Antibody substitutions against a Flavobacteriales carrier domain

The antibody covers a surface of the Flavobacteriales carrier domain-containing protein where a loop of mostly small and polar residues runs into a helix with exposed hydrophobic side chains. Every structure and binding effect described here comes from computer prediction, not measurement.

Target: MKIEHFCELLQQELNEKTTITPDTHFKELESYGSLSAVLVMQLVENRFDVSLNPRSFRSINTIDDLVGAIGKEKFD

Starting Fv: VH: EVQLVQSGAEVKKPGASVKVSCKASGYLFSRYIFHWVRQAPGQGLEWIGGIVPILEFTKYRRKFQGRVTMTADTSTSTVYMELSSLRSEDTAVYYCTRNSPILGLGIFAYWGQGTLVTVSS VL: DVQVTQSPSSLSASVGDRVTITCRSSQSVVVIYGISLLSWYLHKPGKAPQLLIYGASSRASGVPDRFSGSGSGTDFTLTISSLQPEDFATYYCLQSTPSTNTFGQGTKVEIK

Predicted starting complex, target first:
């Protein structure tokens, strides 16, 4: 999947009205909440077969950070 | 089985702070979302905010932003809610609740017994 | 902010009556994985709230068949097909998003 498409999926999962880009600090969005973290980790597992470490997830701030944690090789 | 046991009733003066605890038993504590909900006398239920202990992540209802702090202690399986600058309008029963383990998003499946906080002069 | 309005605010009914409570949200209720983020709770004085319905229409474990939920978009309904003595309580709908949770103002069901 392309990174642009991943940003679109994350926008949908977060119920976010603004465009998300790879440099978006998604945890600072008003739409980001307690359920959002669960949804993001679930999305990653379902689409990439990667189970993110919750402690590693705490250090992730941008979509680029998240892509790095998933593995850049899993993107087109 | 999941049980949520809350700390006892509190009486506070205006301007003080209160810290309510909620001890969870049973399943893995840190991966669940815990919420706090209150009911003032003669009023409905009101969501205050939530915490995800393993992520050290909190989100509060805008009304409470700046006055509420939620924390967790994984070693004791306990979540806390502290409300500062108390006013008489904060008199309420405060509940902790935990989400369901299914993808039942926004589901408050398990509830503590409630903690009465009274704010009076 | 999401506004959630229940109707009616209170009602009186007899054992055996069909009771219908509506919940209206100012925004379309979020659907994730085919699950509407709308739930219903029962609350009695001196007791913790109890989950009745999640996903708009799914009964929680141990909830009797007489309770059913329906609806989509902005309009949702809780129905009690035949009211029982233990059903006299205040009922709340909850509308959720990934970041917020908003209760309706409640519906008090009283015995006639």
């Amino acid at each position: 999947m392309k990174i642009e498409h991943f940003c679109e999926l994350l926008q949908q999962e977060l119920n976010e009205k603004t465009t998300i880009t790879p440099d978006t600090h998604f945890k600072e969005l008003e739409s980001y909440g307690s359920l959002s973290a669960v949804l993001v980790m679930q999305l990653v597992e379902n689409r990439f077969d990667v189970s993110l470490n919750p402690r590693s997830f705490r250090s992730i701030n941008t979509i680029d950070d998240l892509v790095g944690a998933i593995g850049k090789e899993k993107f087109d | 089985e999941v049980q949520l046991v809350q700390s006892g009733a509190e009486v506070k003066k205006p301007g003080a702070s209160v810290k309510v605890s909620c001890k969870a038993s049973g399943y893995l504590f840190s991966r669940y979302i815990f919420h706090w909900v209150r009911q003032a006398p003669g009023q409905g239920l009101e969501w205050i905010g939530g915490i995800v202990p393993i992520l050290e992540f909190t989100k509060y209802r805008r009304k409470f932003q700046g006055r509420v702090t939620m924390t967790a202690d994984t070693s004791t399986s306990t979540v806390y809610m502290e409300l500062s600058s108390l006013r008489s309008e904060d008199t309420a029963v405060y509940y902790c609740t935990r989400n369901s383990p299914i993808l039942g998003l926004g589901i408050f499946a398990y509830w503590g017994q409630g903690t009465l906080v009274t704010v009076s002069s | 902010d999401v506004q959630v309005t229940q109707s009616p605010s209170s009602l009186s009914a007899s054992v055996g009556d069909r009771v219908t409570i509506t919940c209206r949200s100012s925004q379309s209720v979020v659907v994730i994985y085919g699950i509407s983020l709308l739930s219903w709770y029962l609350h009695k004085p001196g007791k913790a709230p109890q989950l009745l319905i999640y996903g708009a229409s799914s009964r929680a474990s141990g909830v009797p068949d007489r309770f059913s939920g329906s609806g989509s978009g902005t309009d949702f309904t809780l129905t009690i097909s035949s009211l029982q003595p233990e059903d006299f309580a205040t009922y709340y709908c909850l509308q959720s998003t990934p970041s917020t949770n908003t209760f309706g103002q409640g519906t008090k069901v009283e015995i006639k």

HC and LC mark the antibody's heavy and light chains, and residues without either prefix belong to the target. Numbering is sequential along each chain. Each variant is compared with the baseline, the best design so far, which changes only where stated.

1. What does LC S99I do to a CDR-L3 serine that rests against S31? It is predicted to impair binding severely. The isoleucine cannot be placed reliably, so crowding of the target loop by its branched side chain is only a possible explanation.

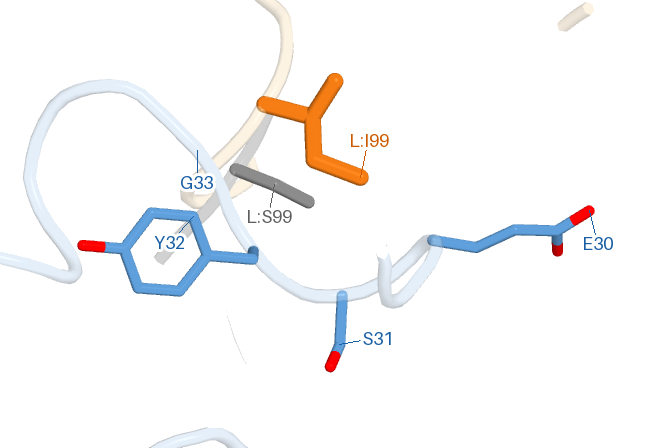
LC S99I is shown beside E30 to G33, with the old side chain gray, the new one orange and the target blue. Throughout, dashed lines are the polar contacts of just the one model drawn; the description keeps to bonds found in a majority of the models.

2. Can CDR-H2 take HC I54L, HC L55H and HC K59Q together? The isoleucine touches P54, the leucine touches P54, F57 and R58, and the lysine lies on G33 while hydrogen-bonding to the E30 and Y32 backbone. The modelled interaction gets weaker. None of the new residues has a dependable position, and their effects cannot be separated.

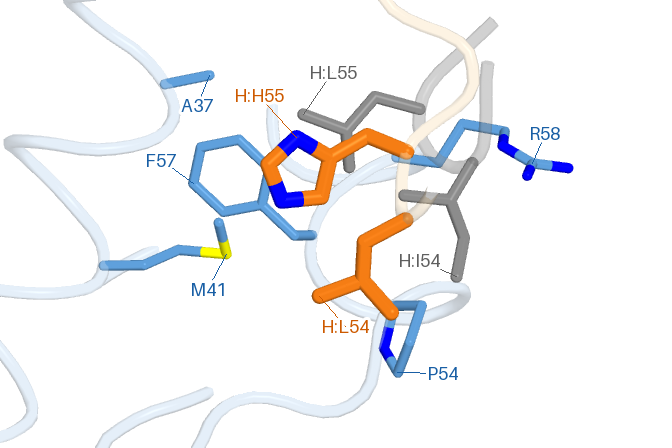
HC L55H and HC I54L appear with A37, M41, P54, F57 and R58.

3. Does HC F29E matter, at a CDR-H1 position with no lasting target contact? It is expected to enhance affinity greatly and enters the baseline. The glutamate makes no lasting contact either, but HC R31 now meets V38, HC I54 gains a backbone hydrogen bond to R58, and HC L55 trades R58 for A37. LC P98 leaves L39. The effect is probably indirect, perhaps through a resettling of the loops.

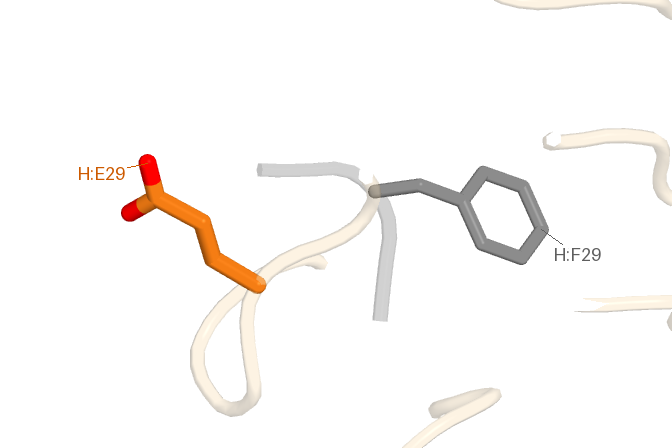
HC F29E is shown with the old binder overlaid on the new pose and no target residue near enough to draw.

4. What follows from HC I54L, HC F57I and LC Y33F? HC I54 contacts P54 and R58, HC F57 covers Y32, G33 and S34, and LC Y33 hydrogen-bonds to E13. Predicted binding is greatly impaired. The leucine keeps only the R58 bond, the isoleucine reaches only Y32, and LC F33 touches E13 without a hydroxyl to bond with it. LC P98 gains a backbone bond to S36, but HC K59 loses its Y32 bond and HC R62 its E30 salt bridge. Reduced coverage of the target loop may contribute.

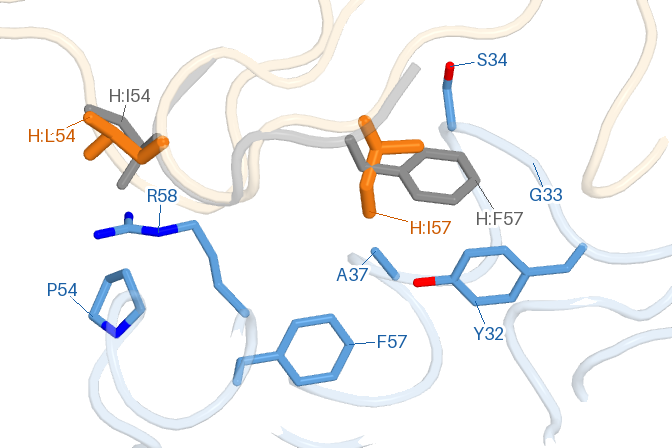
HC F57I and HC I54L are drawn with target residues including Y32 to S34, P54 and R58.

5. How do LC L37Y, LC P98N and LC S99R fare? The leucine grazes L35, the proline touches N15 and S36 and shares a backbone bond with L35, and the serine meets S31 and bonds to the E30 backbone. This set is expected to reduce affinity sharply. The tyrosine lies against L35, the asparagine adds bonds to E13 and S36, and the arginine keeps the E30 bond. However, HC K59 and HC R62 both release E30, which may outweigh the gains, as may losing proline's rigidity.

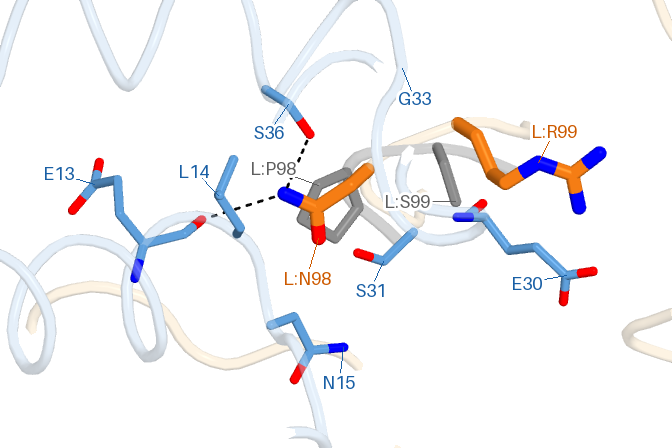
LC P98N and LC S99R appear near E13 to N15, E30, S31, G33 and S36.

6. Does the target distinguish isomers in LC I32L, where the CDR-L1 isoleucine leans on L39? Predicted binding is essentially unchanged, and the baseline keeps isoleucine. Leucine only brushes Q12, E13 and L39, suggesting that the firmer L39 contact contributes little.

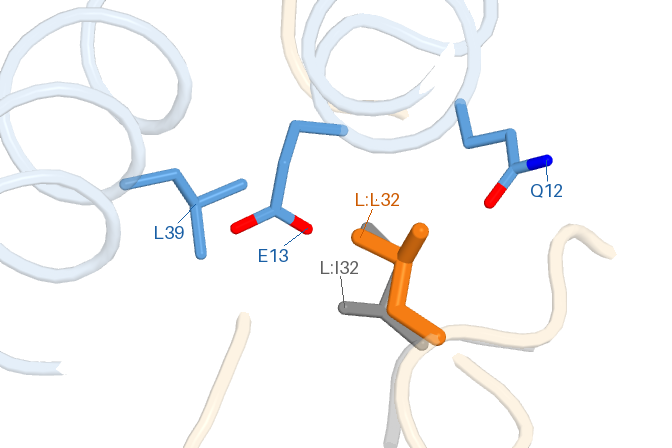
LC I32L is shown with Q12, E13 and L39.

7. What if HC K59T shortens the lysine that spans G33 and bonds to the E30 and Y32 backbone? The substitution is predicted to impair binding. Threonine keeps G33 and hydrogen-bonds to S34, as does the HC G50 backbone. These bonds apparently do not replace those made by the long, charged lysine.

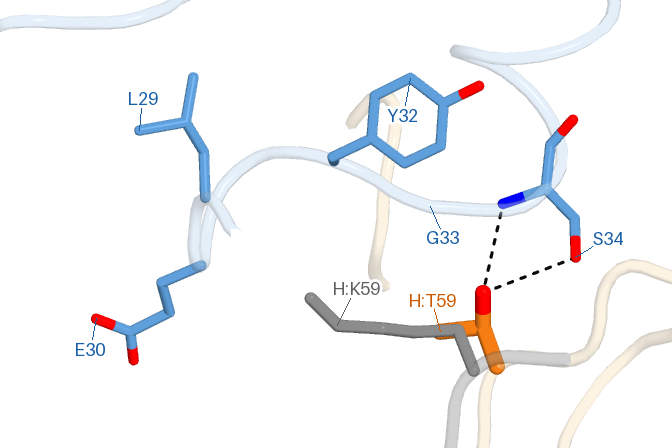
HC K59T appears beside L29, E30 and Y32 to S34.

8. What comes of LC V31T, which adds a hydroxyl at a CDR-L1 position lacking stable target contact? The modelled interaction gets stronger, and the substitution is carried forward. Threonine merely skims Q12 and E13, but LC I32 gains contact with Q12 and a backbone bond to E13, and LC Q27 bonds to N15. This rearrangement seems to outweigh the losses, which include LC V30 against N15 and the LC Y33 bond to E13.

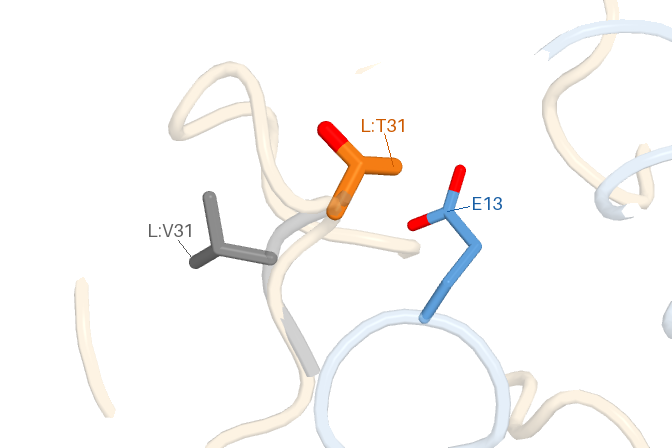
LC V31T is shown near E13, with the old binder overlaid on the new pose.

9. Can the ring of HC K59F stand in for the lysine that contacts E30, Y32 and G33? Affinity is expected to fall steeply. Phenylalanine retains only G33. Like threonine it loses both bonds to the E30 and Y32 backbone, and its lack of any substitute bond may explain the larger cost.

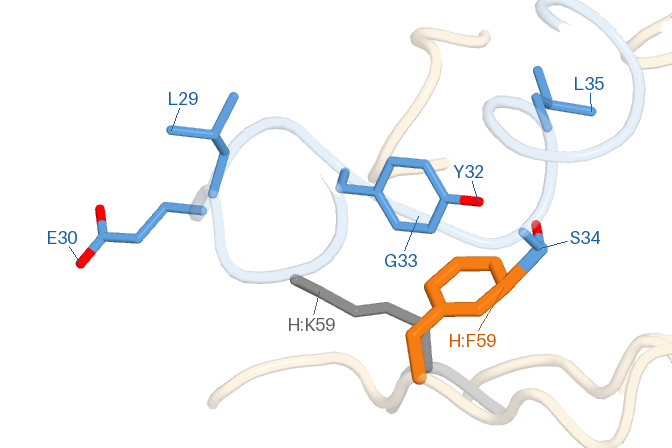
HC K59F is drawn with L29, E30 and Y32 to L35.

10. How does HC I33Q affect the CDR-H1 position that sits against S34, L35 and V38? The modelled interaction becomes much weaker. Glutamine still touches S34 and L35 and bonds to the S34 backbone, but it loses V38. This patch probably prefers a compact hydrophobic partner to an amide that must shed water.

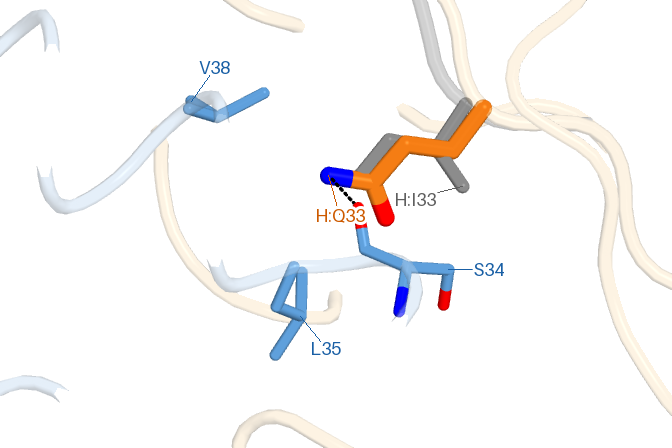
HC I33Q appears with S34, L35 and V38.

11. What happens when HC L55G removes the side chain lying among M41, P54 and F57? It is predicted to impair binding greatly. Glycine only grazes R58, and neighbouring HC I54 and HC E56 lose their hold on that residue. The likely costs are an uncovered hydrophobic patch and a looser CDR-H2.

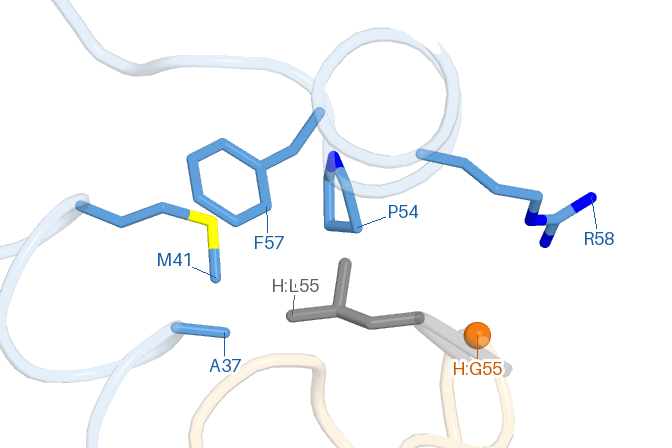
HC L55G is shown among A37, M41, P54, F57 and R58.

12. What do HC S30R, HC E56Q and LC I32W do together? The serine lightly touches M41 and P54, the glutamate rests on R58, and the isoleucine contacts Q12, E13 and L43, with a backbone bond to E13. A large reduction in affinity is expected. Arginine adds a salt bridge to E45 and a bond to the L52 backbone, and glutamine keeps R58. Tryptophan lies against E13 and R47 without the backbone bond. Its bulk may displace CDR-L1, though this variant does not isolate it.

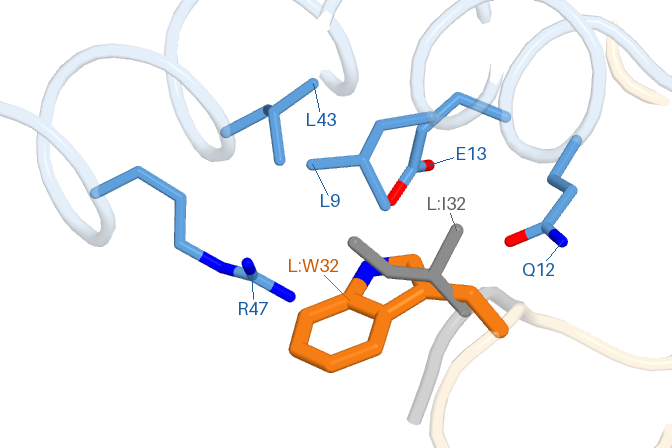
LC I32W appears with L9, Q12, E13, L43 and R47.

13. What does LC S99G change by trimming the serine next to S31? The modelled interaction weakens markedly. Glycine forms a backbone bond with S31 and HC L55 gains A37, so the contacts do not explain the result. Added CDR-L3 flexibility is one possibility.

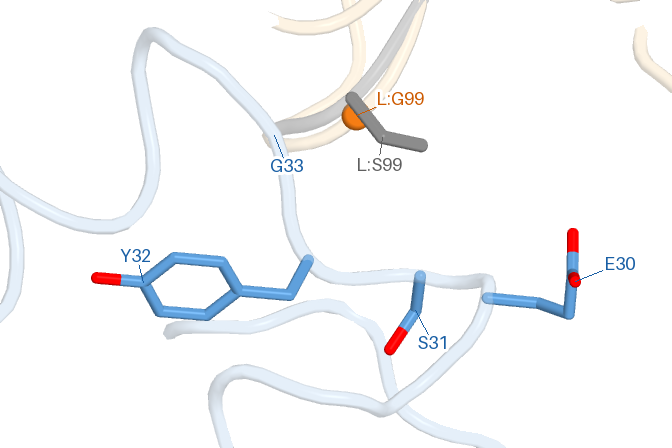
LC S99G is drawn beside E30 to G33.

14. Does LC L37G make a difference, given that this CDR-L1 leucine only brushes L35? It is expected to reduce affinity greatly. Glycine has no stable contact, LC Q27 loses its N15 bond, and LC I32 loses Q12 and its E13 bond, although HC L103 and LC Y33 reach L39. The leucine may support the shape of its loop.

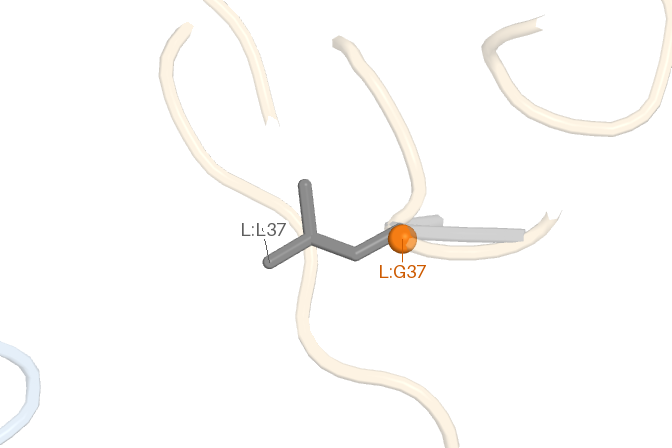
LC L37G is shown with the old binder overlaid on the new pose and no target residue within drawing range.

15. How does the interface respond to HC G50H, HC L105F and LC I32V? The glycine skims S34, the leucine skims L35, and the isoleucine meets Q12, E13 and L43. The combination is predicted to impair binding severely. Histidine hydrogen-bonds to S34, phenylalanine meets L39, valine exchanges L43 for L9, and HC K59 leaves G33. The larger residues may crowd the interface, but no single cause is established.

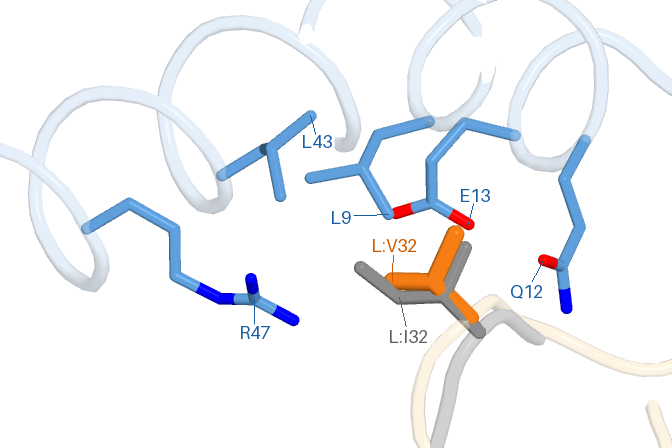
LC I32V appears among L9, Q12, E13, L43 and R47.

16. What results from HC I54V with the CDR-H3 substitutions HC L103T and HC G106A? The isoleucine touches P54 and bonds to R58 through its backbone, the leucine has no lasting contact, and the glycine grazes L35. The set is predicted to improve binding and joins the baseline. Valine preserves both contacts, while neither threonine nor alanine steadily engages the target. The contacts do not explain the gain or show which substitution supplies it.

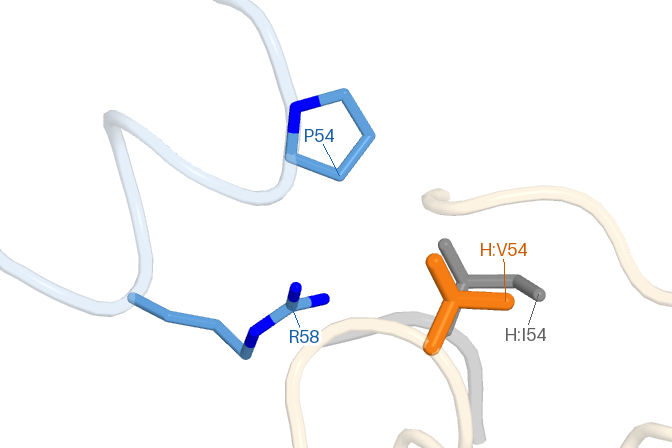
HC I54V is shown with P54 and R58.

17. What if LC L37D puts a charge in place of the leucine, which now rests against L35? The modelled interaction gets weaker. Aspartate hardly reaches L35, and LC I32 loses its E13 backbone bond, as it does with glycine here. Both results suggest that leucine helps position CDR-L1.

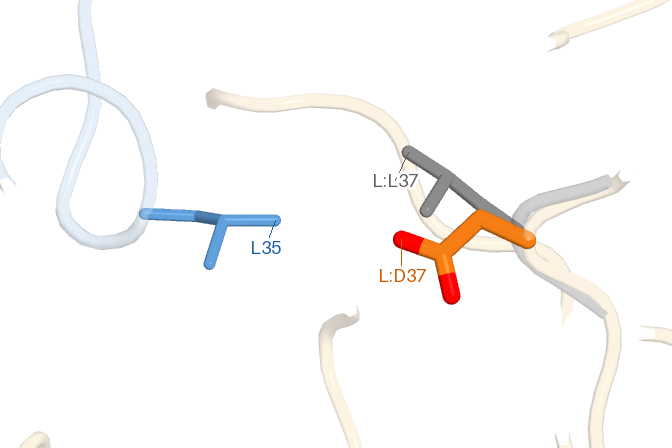
LC L37D is drawn beside L35.

The best design carries HC F29E, HC I54V, HC L103T, HC G106A and LC V31T, and is predicted to bind far more strongly than the starting antibody.

Final Fv: VH: EVQLVQSGAEVKKPGASVKVSCKASGYLESRYIFHWVRQAPGQGLEWIGGIVPVLEFTKYRRKFQGRVTMTADTSTSTVYMELSSLRSEDTAVYYCTRNSPITGLAIFAYWGQGTLVTVSS VL: DVQVTQSPSSLSASVGDRVTITCRSSQSVVTIYGISLLSWYLHKPGKAPQLLIYGASSRASGVPDRFSGSGSGTDFTLTISSLQPEDFATYYCLQSTPSTNTFGQGTKVEIK

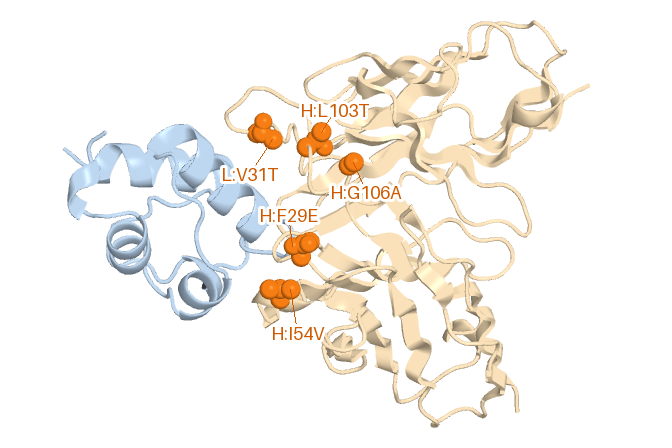
The final complex shows the target in pale blue and the antibody in pale orange, with side chains that differ from the start as orange spheres.

Along the target loop from E30 to S34, the predictions favor HC K59 for bonds to the backbone and a small serine at LC 99, where both isoleucine and glycine fare poorly. The best design also keeps aromatic HC F57 over this loop, the HC R62 salt bridge to E30, and LC P98 bonded to the S34 and L35 backbone, though none of these is varied alone.

On the helices, they favor aliphatic side chains: HC I33 against L35 and V38, HC L55 against M41, P54 and F57, and LC L37 beside L35. Valine at HC 54 and isoleucine at LC 32 pair modest hydrophobic contact with backbone bonds to R58 and E13, respectively. At the margins, HC E29 and LC T31 are preferred, apparently for indirect reasons.

The predictions argue against replacing HC I33, HC L55 or LC L37 with polar residues or glycine, and against giving up the bonds to E30 for new contacts elsewhere. An added hydrogen bond or salt bridge does not by itself signal stronger modelled binding.